User: The target is IMP dehydrogenase from Bacteroidota, possibly just one domain of it, and the binder is a 70-residue minibinder.

Target: MKKVNDILSQRKRDTITVGPDTHVIEALKIMQDQNIGSVVVMEGNQYLGIMTERDYARKVILLGKSSIDASVKEIMSTDLPHINRETTLEMCMIIVSEKNIRYLPVLENGHFVGIISVNDLITATIQDHLDTIEHLKNYIQM

Starting binder: SILLEMMGAIAIGRVAILAKDEKTREEWANRGRRKFRELEKKVGPAQFEEFKKILEKSLAKFEKWKKENQ

Computed backbone of the complex, before any changes:
């Protein structure tokens, strides 16, 4: 059974973090430069939330606010469900599909470990199906 | 998206197969049936029939894996 820990260990990208007082425009420039859709908001070792392009669209653009003046703490998502390393791929898929969310923060004993995206989950699910298909091909060829 | 909802329905079915007791299994099975009915309303008959085939095949394969790896 694939778990969050397996998904995290297979990823080769670093988590990109910013402080809570970082301006939204600066966070967006980081997302552009790194070709990513979200940044994790940390204060020291404390996880505070995740700011996404979706947060920007909904909380800045649609409300007529300024990305130059606003800070990430003002628009970040703080109420996302938390998962841990032992959470199964199935439960992650259920959570994201039912709550219509794109990112899941991974916490272990209250400490931030990483973040899982819907794309990470889809990739892991596709890999699982390919393994199963390969097993069937072996049975058929016997 | 519809793709994500379909993947979620497969995941619910897998959770039901893994349940350790009948009450939990039936609760997850009921949740899966409800999700399945919701999807039927959102997609056309041809796409829903293809999803049914994918779901049944995926869950049968998963059930076989569980039996072999207990």
């Amino acid at each position: 059974m694939k778990k969050v820990n397996d998904i995290l260990s297979q990823r080769k990208r670093d988590t990109i973090t910013v402080g809570p007082d970082t301006h939204v425009i600066e966070a967006l420039k980081i997302m552009q430069d790194q070709n990513i859709g979200s940044v994790v908001v940390m204060e020291g070792n404390q996880y505070l939330g995740i700011m996404t392009e979706r947060d920007y669209a909904r909380k800045v653009i649609l409300l007529g606010k300024s990305s130059i003046d606003a800070s990430v703490k003002e628009i970040m998502s703080t109420d996302l469900p938390h998962i841990n390393r032992e959470t199964t791929l199935e439960m992650c898929m259920i959570i994201v599909s039912e709550k219509n969310i794109r990112y899941l923060p991974v916490l272990e004993n209250g400490h931030f470990v990483g973040i899982i995206s819907v794309n990470d989950l889809i990739t892991a699910t596709i890999q699982d199906h390919l393994d199963t298909i390969e097993h069937l091909k072996n049975y058929i060829q016997m | 998206s519809i793709l994500l909802e379909m993947m979620g329905a497969i995941a619910i079915g897998r959770v039901a197969i893994l349940a350790k007791d009948e009450k939990t299994r039936e609760e997850w099975a009921n949740r899966g049936r409800r999700k399945f009915r919701e999807l039927e309303k959102k997609v056309g008959p041809a796409q829903f029939e293809e999803f049914k085939k994918i779901l049944e095949k995926s869950l049968a394969k998963f059930e076989k894996w569980k039996k072999e790896n207990q």

Where is the site?

Advisor: It is a mostly helical surface running from target Glu90 to Ile140, plus target Met1; every other residue numbered 70 or below here is the binder's. The binder's first helix lies against Met93, Ile94, Val118 and Ile122, while its Arg14 and Arg31 pair with acidic side chains. All structures and binding outcomes here are predictions, with no affinity measurements behind them.

User: Claim: the Leu18Val/Glu50Asp variant is a better binder than the starting design. Agree or disagree?

Advisor: Agree, it is predicted to bind better and becomes the baseline. Shortening residue 18 removes its contact with target Met1, while Asp50 grazes Tyr139, where Glu50 had no lasting partner. These small changes don't explain the gain.

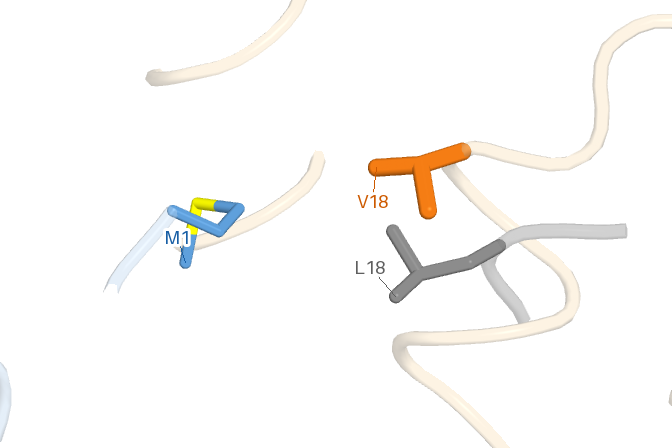
Leu18Val beside target Met1, with the old side chain gray, the new orange and the target's residues blue. Here and below, any dashes link polar atoms that lie close in one sampled model; the text counts only contacts that most of the models share.

User: Is binding gained or reduced with Met6Phe/Phe48Met?

Advisor: Reduced, in the prediction. Phe6 rests against target Leu136 as Met6 did, and neither residue at 48 holds a target contact. The contacts don't reveal which substitution is responsible.

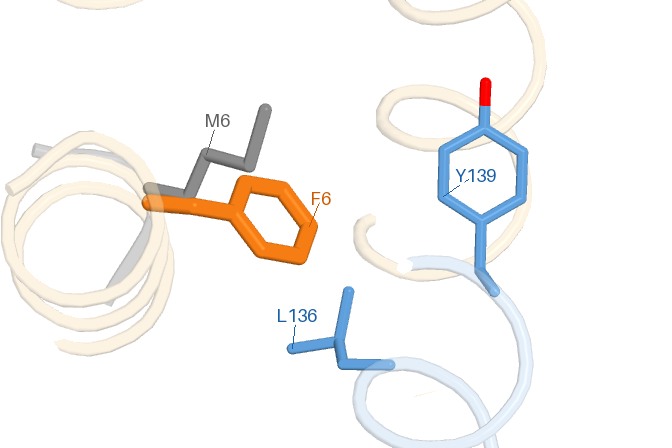
Met6Phe with target Leu136 and Tyr139.

User: Does Leu4Ile/Gly8Ala strengthen or weaken the complex?

Advisor: It is predicted to strengthen it, and both substitutions are kept. Ile4 retains leucine's contacts with target Ser97 and Val118. Ala8 settles against Met93, which glycine only brushed. Elsewhere, Met6 reaches Ile140 and Lys35 hydrogen-bonds to Ser97. Alanine may fill a small gap and steady the helix, though its share can't be separated from Ile4's.

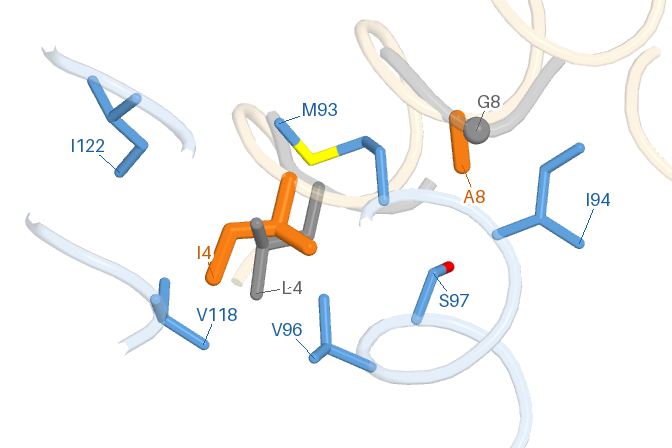
Leu4Ile/Gly8Ala with target Met93, Ile94, Ser97 and Val118.

User: Claim: Leu3Tyr/Glu5Gln improves on the baseline. Agree or disagree?

Advisor: Disagree; predicted binding is far worse. Leu3 lay against target Leu136 and Ile140; Tyr3 trades Leu136 for Ile122 and Met142. Gln5 hydrogen-bonds to Ser97, which Glu5 only skimmed. The added contacts don't account for the drop, though a bulky, hydroxyl-bearing ring may fit that hydrophobic patch poorly.

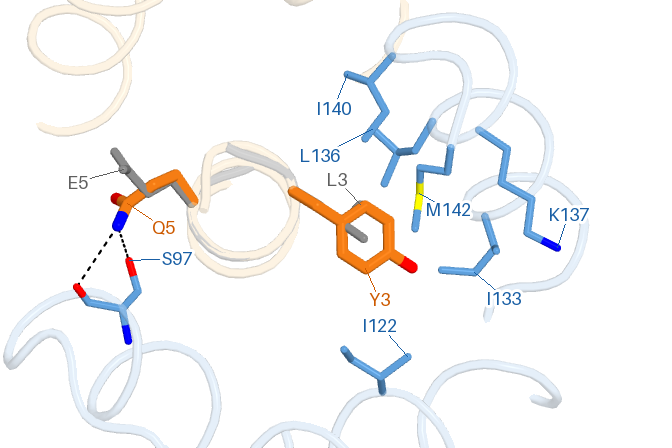
Leu3Tyr/Glu5Gln with target Ser97, Ile122, Leu136, Ile140 and Met142.

User: Is binding gained or reduced with Arg31Asp?

Advisor: Sharply reduced, by prediction. Arg31, on the second helix, forms a salt bridge with target Glu98. With aspartate, the binder can't be placed reliably, probably because a short, negative side chain loses that pairing and faces a like charge.

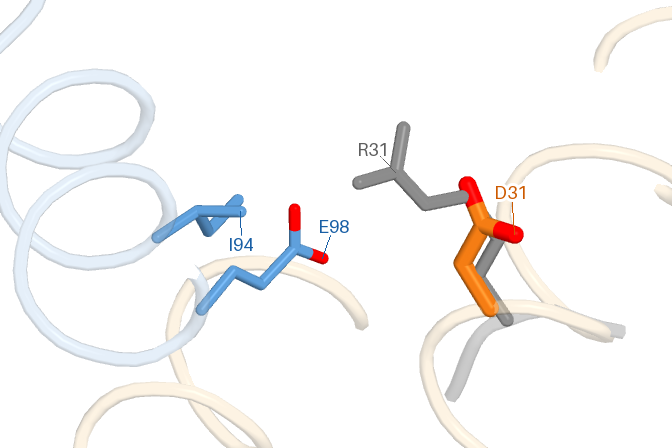
Arg31Asp overlaid on the baseline's pose, with target Ile94 and Glu98.

User: Does Val15Thr/Lys61Glu strengthen or weaken the complex?

Advisor: It weakens the modelled complex greatly. Thr15 keeps valine's light contacts with target Glu90 and Ile94 but loses Met91. Glu61 gives up lysine's salt bridge with Asp131 and only grazes Thr132, and the Arg14 bridge to Asp128 also disappears. Charge reversal near acidic residues is a plausible cause, but Thr15 may contribute.

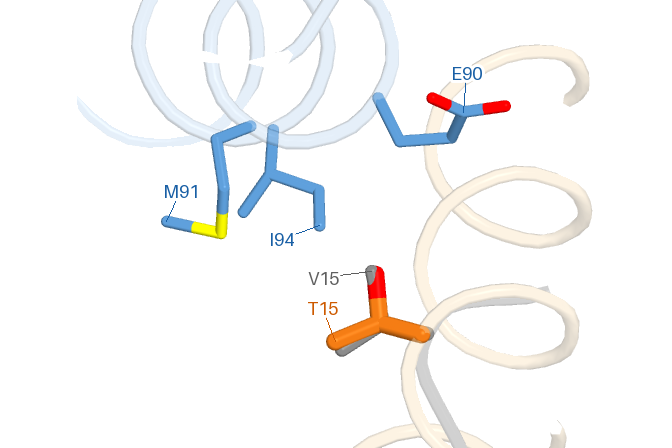
Val15Thr with target Glu90, Met91 and Ile94.

User: Claim: Arg31Leu/Lys61Arg binds better than the baseline. Agree or disagree?

Advisor: Disagree; it is predicted to bind far worse, with no dependable placement. The original residues bridged to target Glu98 and Asp131. Arg61 preserves its positive charge while Leu31 has none, so position 31 is the likelier culprit, consistent with Arg31Asp.

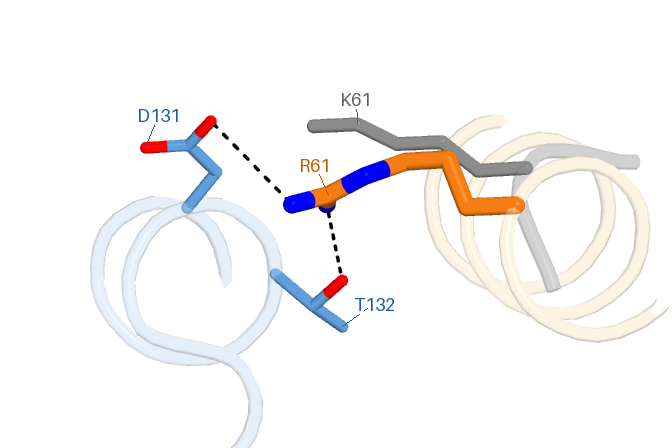
Lys61Arg with target Asp131 and Thr132.

User: Is binding gained or reduced with Ile10Thr?

Advisor: Reduced, as computed. Ile10 lightly touches target Thr132 and Ile133, whereas the smaller, more polar threonine holds neither. Even marginal hydrophobic cover seems useful here.

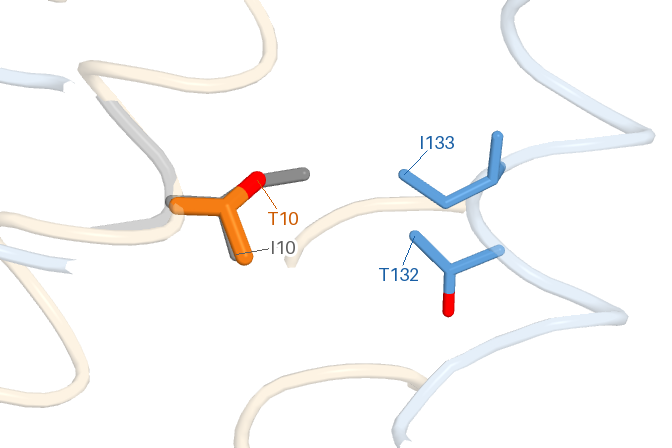
Ile10Thr with target Thr132 and Ile133.

User: Does Ile54Gln strengthen or weaken the complex?

Advisor: It is expected to weaken it. Ile54, on the third helix, nestles against target Thr132, His135 and Leu136. Glutamine keeps none of these contacts and the binder shifts, suggesting that the nonpolar side chain helps seat this helix.

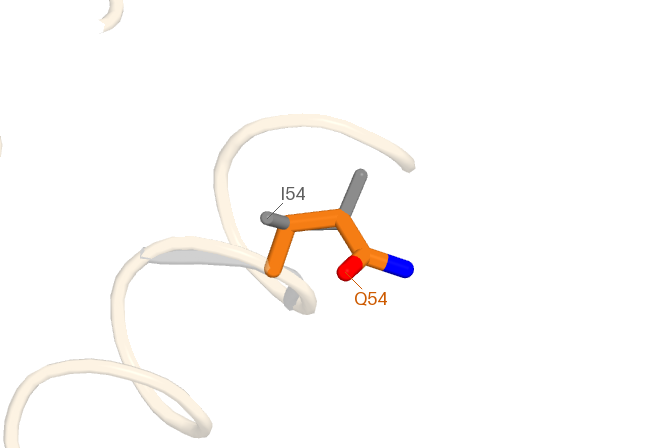
Ile54Gln with the baseline binder overlaid on the new pose, and no target residue near enough to draw.

User: Claim: Ile54Ser is a better binder than the baseline. Agree or disagree?

Advisor: Disagree; the prediction is far worse. Serine hydrogen-bonds to target His135 but gives up isoleucine's packing. Met6 also loses Ile140, and Arg14 its bridge to Asp128. A hydrogen bond apparently can't replace hydrophobic bulk here.

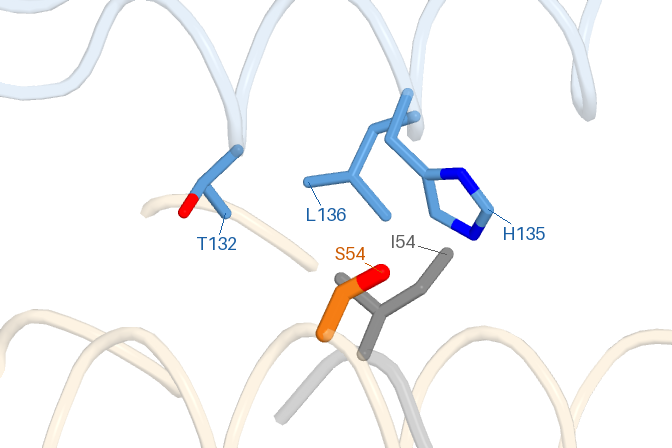
Ile54Ser with target Thr132, His135 and Leu136.

User: Is binding gained or reduced with Leu3Gln?

Advisor: Predicted binding is reduced. Leucine's packing against target Leu136 and Ile140 gives way to glancing contacts with Ile122 and Ile140, and Met6 loses Ile140 too. A polar amide probably suits this greasy surface poorly.

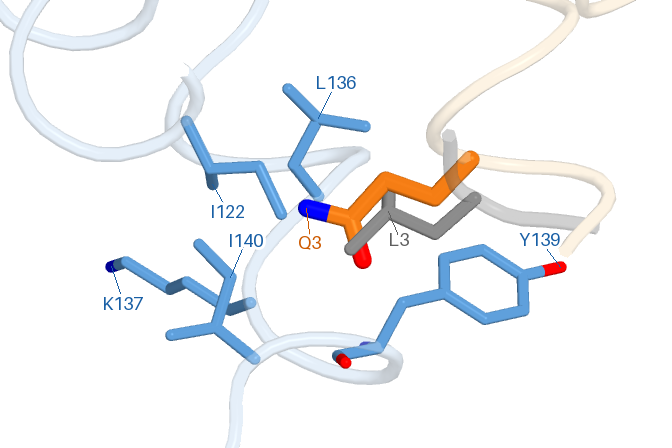
Leu3Gln with target Ile122, Leu136 and Ile140.

User: Does Met6Trp strengthen or weaken the complex?

Advisor: It weakens it greatly in the prediction. Met6 lay against target Leu136 and Ile140, but tryptophan finds no stable contact. The binder shifts and Lys61 loses its bridge to Asp131, so the double ring may be too large.

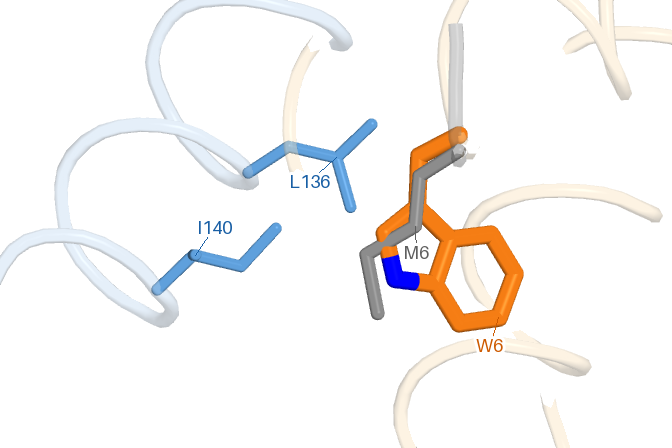
Met6Trp with target Leu136 and Ile140.

User: Claim: Glu5Asp improves on the baseline. Agree or disagree?

Advisor: Agree, it is predicted to bind better and becomes the baseline. Glu5 only skimmed target Ser97, whereas the shorter aspartate hydrogen-bonds to it. Meanwhile Met6 loses Leu136 and Ile140, and Asp50 loses Tyr139. The new bond may outweigh those losses, though Gln5 also bonded to Ser97 in a variant that fared badly.

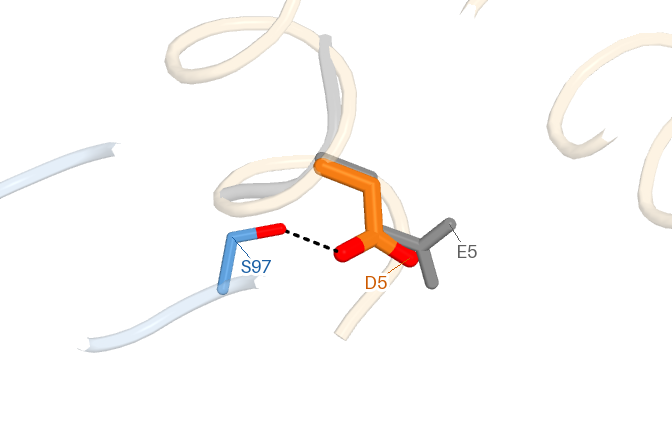
Glu5Asp with target Ser97.

User: Is binding gained or reduced with Ile12Met/Lys35Arg?

Advisor: Reduced, according to the prediction. Met12 keeps isoleucine's contact with target Ile94 and adds Glu98. Arg35 keeps a hydrogen bond to Ser97, adding packing and a bond to its backbone. These richer contacts leave the decline unexplained.

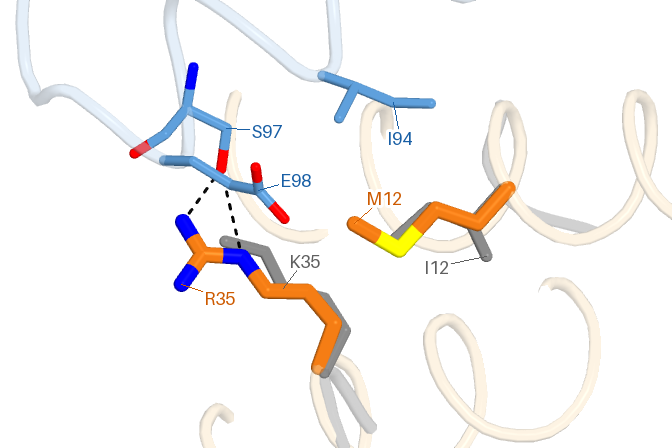
Ile12Met/Lys35Arg with target Ile94, Ser97 and Glu98, the baseline binder overlaid on the new pose.

User: Does Leu3Phe/Met6Glu strengthen or weaken the complex?

Advisor: It is predicted to weaken it severely, leaving the binder's position uncertain. In this baseline, Leu3 only brushes target Ile122 and Met6 has no lasting partner, so lost contacts explain little. A charge near the hydrophobic patch, a bulkier ring at 3, or both may be responsible.

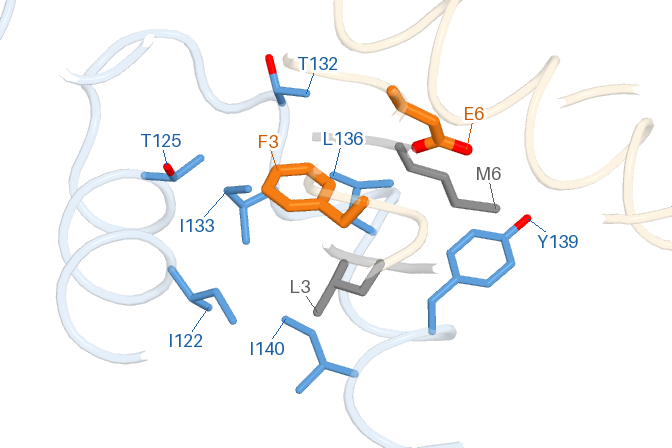
Leu3Phe/Met6Glu overlaid on the baseline's pose, with target Ile122, Leu136 and Ile140.

User: Claim: Met6Phe alone is a better binder than the baseline. Agree or disagree?

Advisor: Agree, predicted binding improves, and the substitution is kept. Phenylalanine restores the contact with target Leu136 that Met6 had lost. Its earlier setback came alongside Phe48Met, in a design where Met6 already reached Leu136, so either the accompanying substitution or the background could explain the difference.

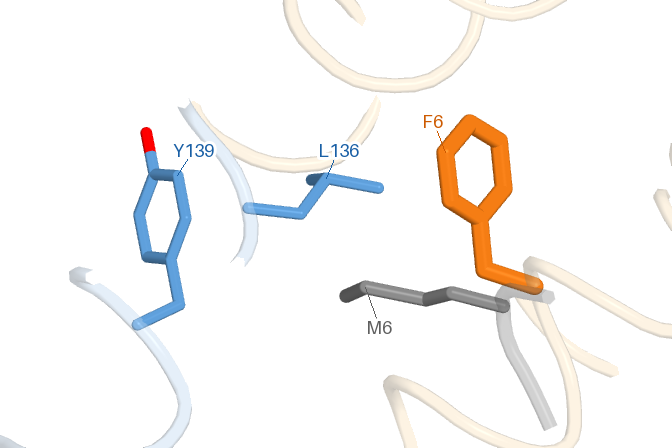
Met6Phe with target Leu136 and Tyr139.

User: Which design is best overall?

Advisor: That last variant, predicted to bind far better than the start, with a confidently modelled interface. It carries Leu4Ile/Glu5Asp/Met6Phe/Gly8Ala/Leu18Val/Glu50Asp.

Final binder: SILIDFMAAIAIGRVAIVAKDEKTREEWANRGRRKFRELEKKVGPAQFEDFKKILEKSLAKFEKWKKENQ

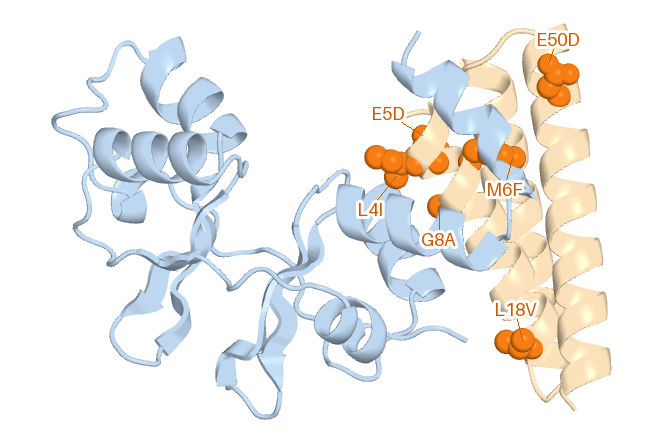
The whole final complex, target pale blue and binder pale orange, with side chains that differ from the start as orange spheres.

User: What does this target want from a binder?

Advisor: The predictions favor a hydrophobic face on the first helix. Leu3 and Phe6 meet target Leu136, Ile4 meets Val118, Met7 and Ala8 cover Met93, and Ala11 and Ile12 join the second helix's Trp28 at Ile94. Isoleucine is preferred at 10, and also at 54, although Phe51 and Ser58 make the third helix's contacts with Leu136 and Thr132 in the final model.

Around that face, they favor complementary polar groups: Arg31 for target Glu98, Arg14 for Glu90 and Asp128, and Asp5 and Lys35 for Ser97. Met7, Ala11, Arg14 and Trp28 are never varied, so their case rests on contacts alone.

They disfavor losing the positive charge at 31, polar replacements at 3, 10 or 54, and tryptophan at 6. Aromatics at 3 and glutamate at 6 or 61 are suspect, though seen only in paired substitutions. Extra contacts alone don't ensure better predicted binding.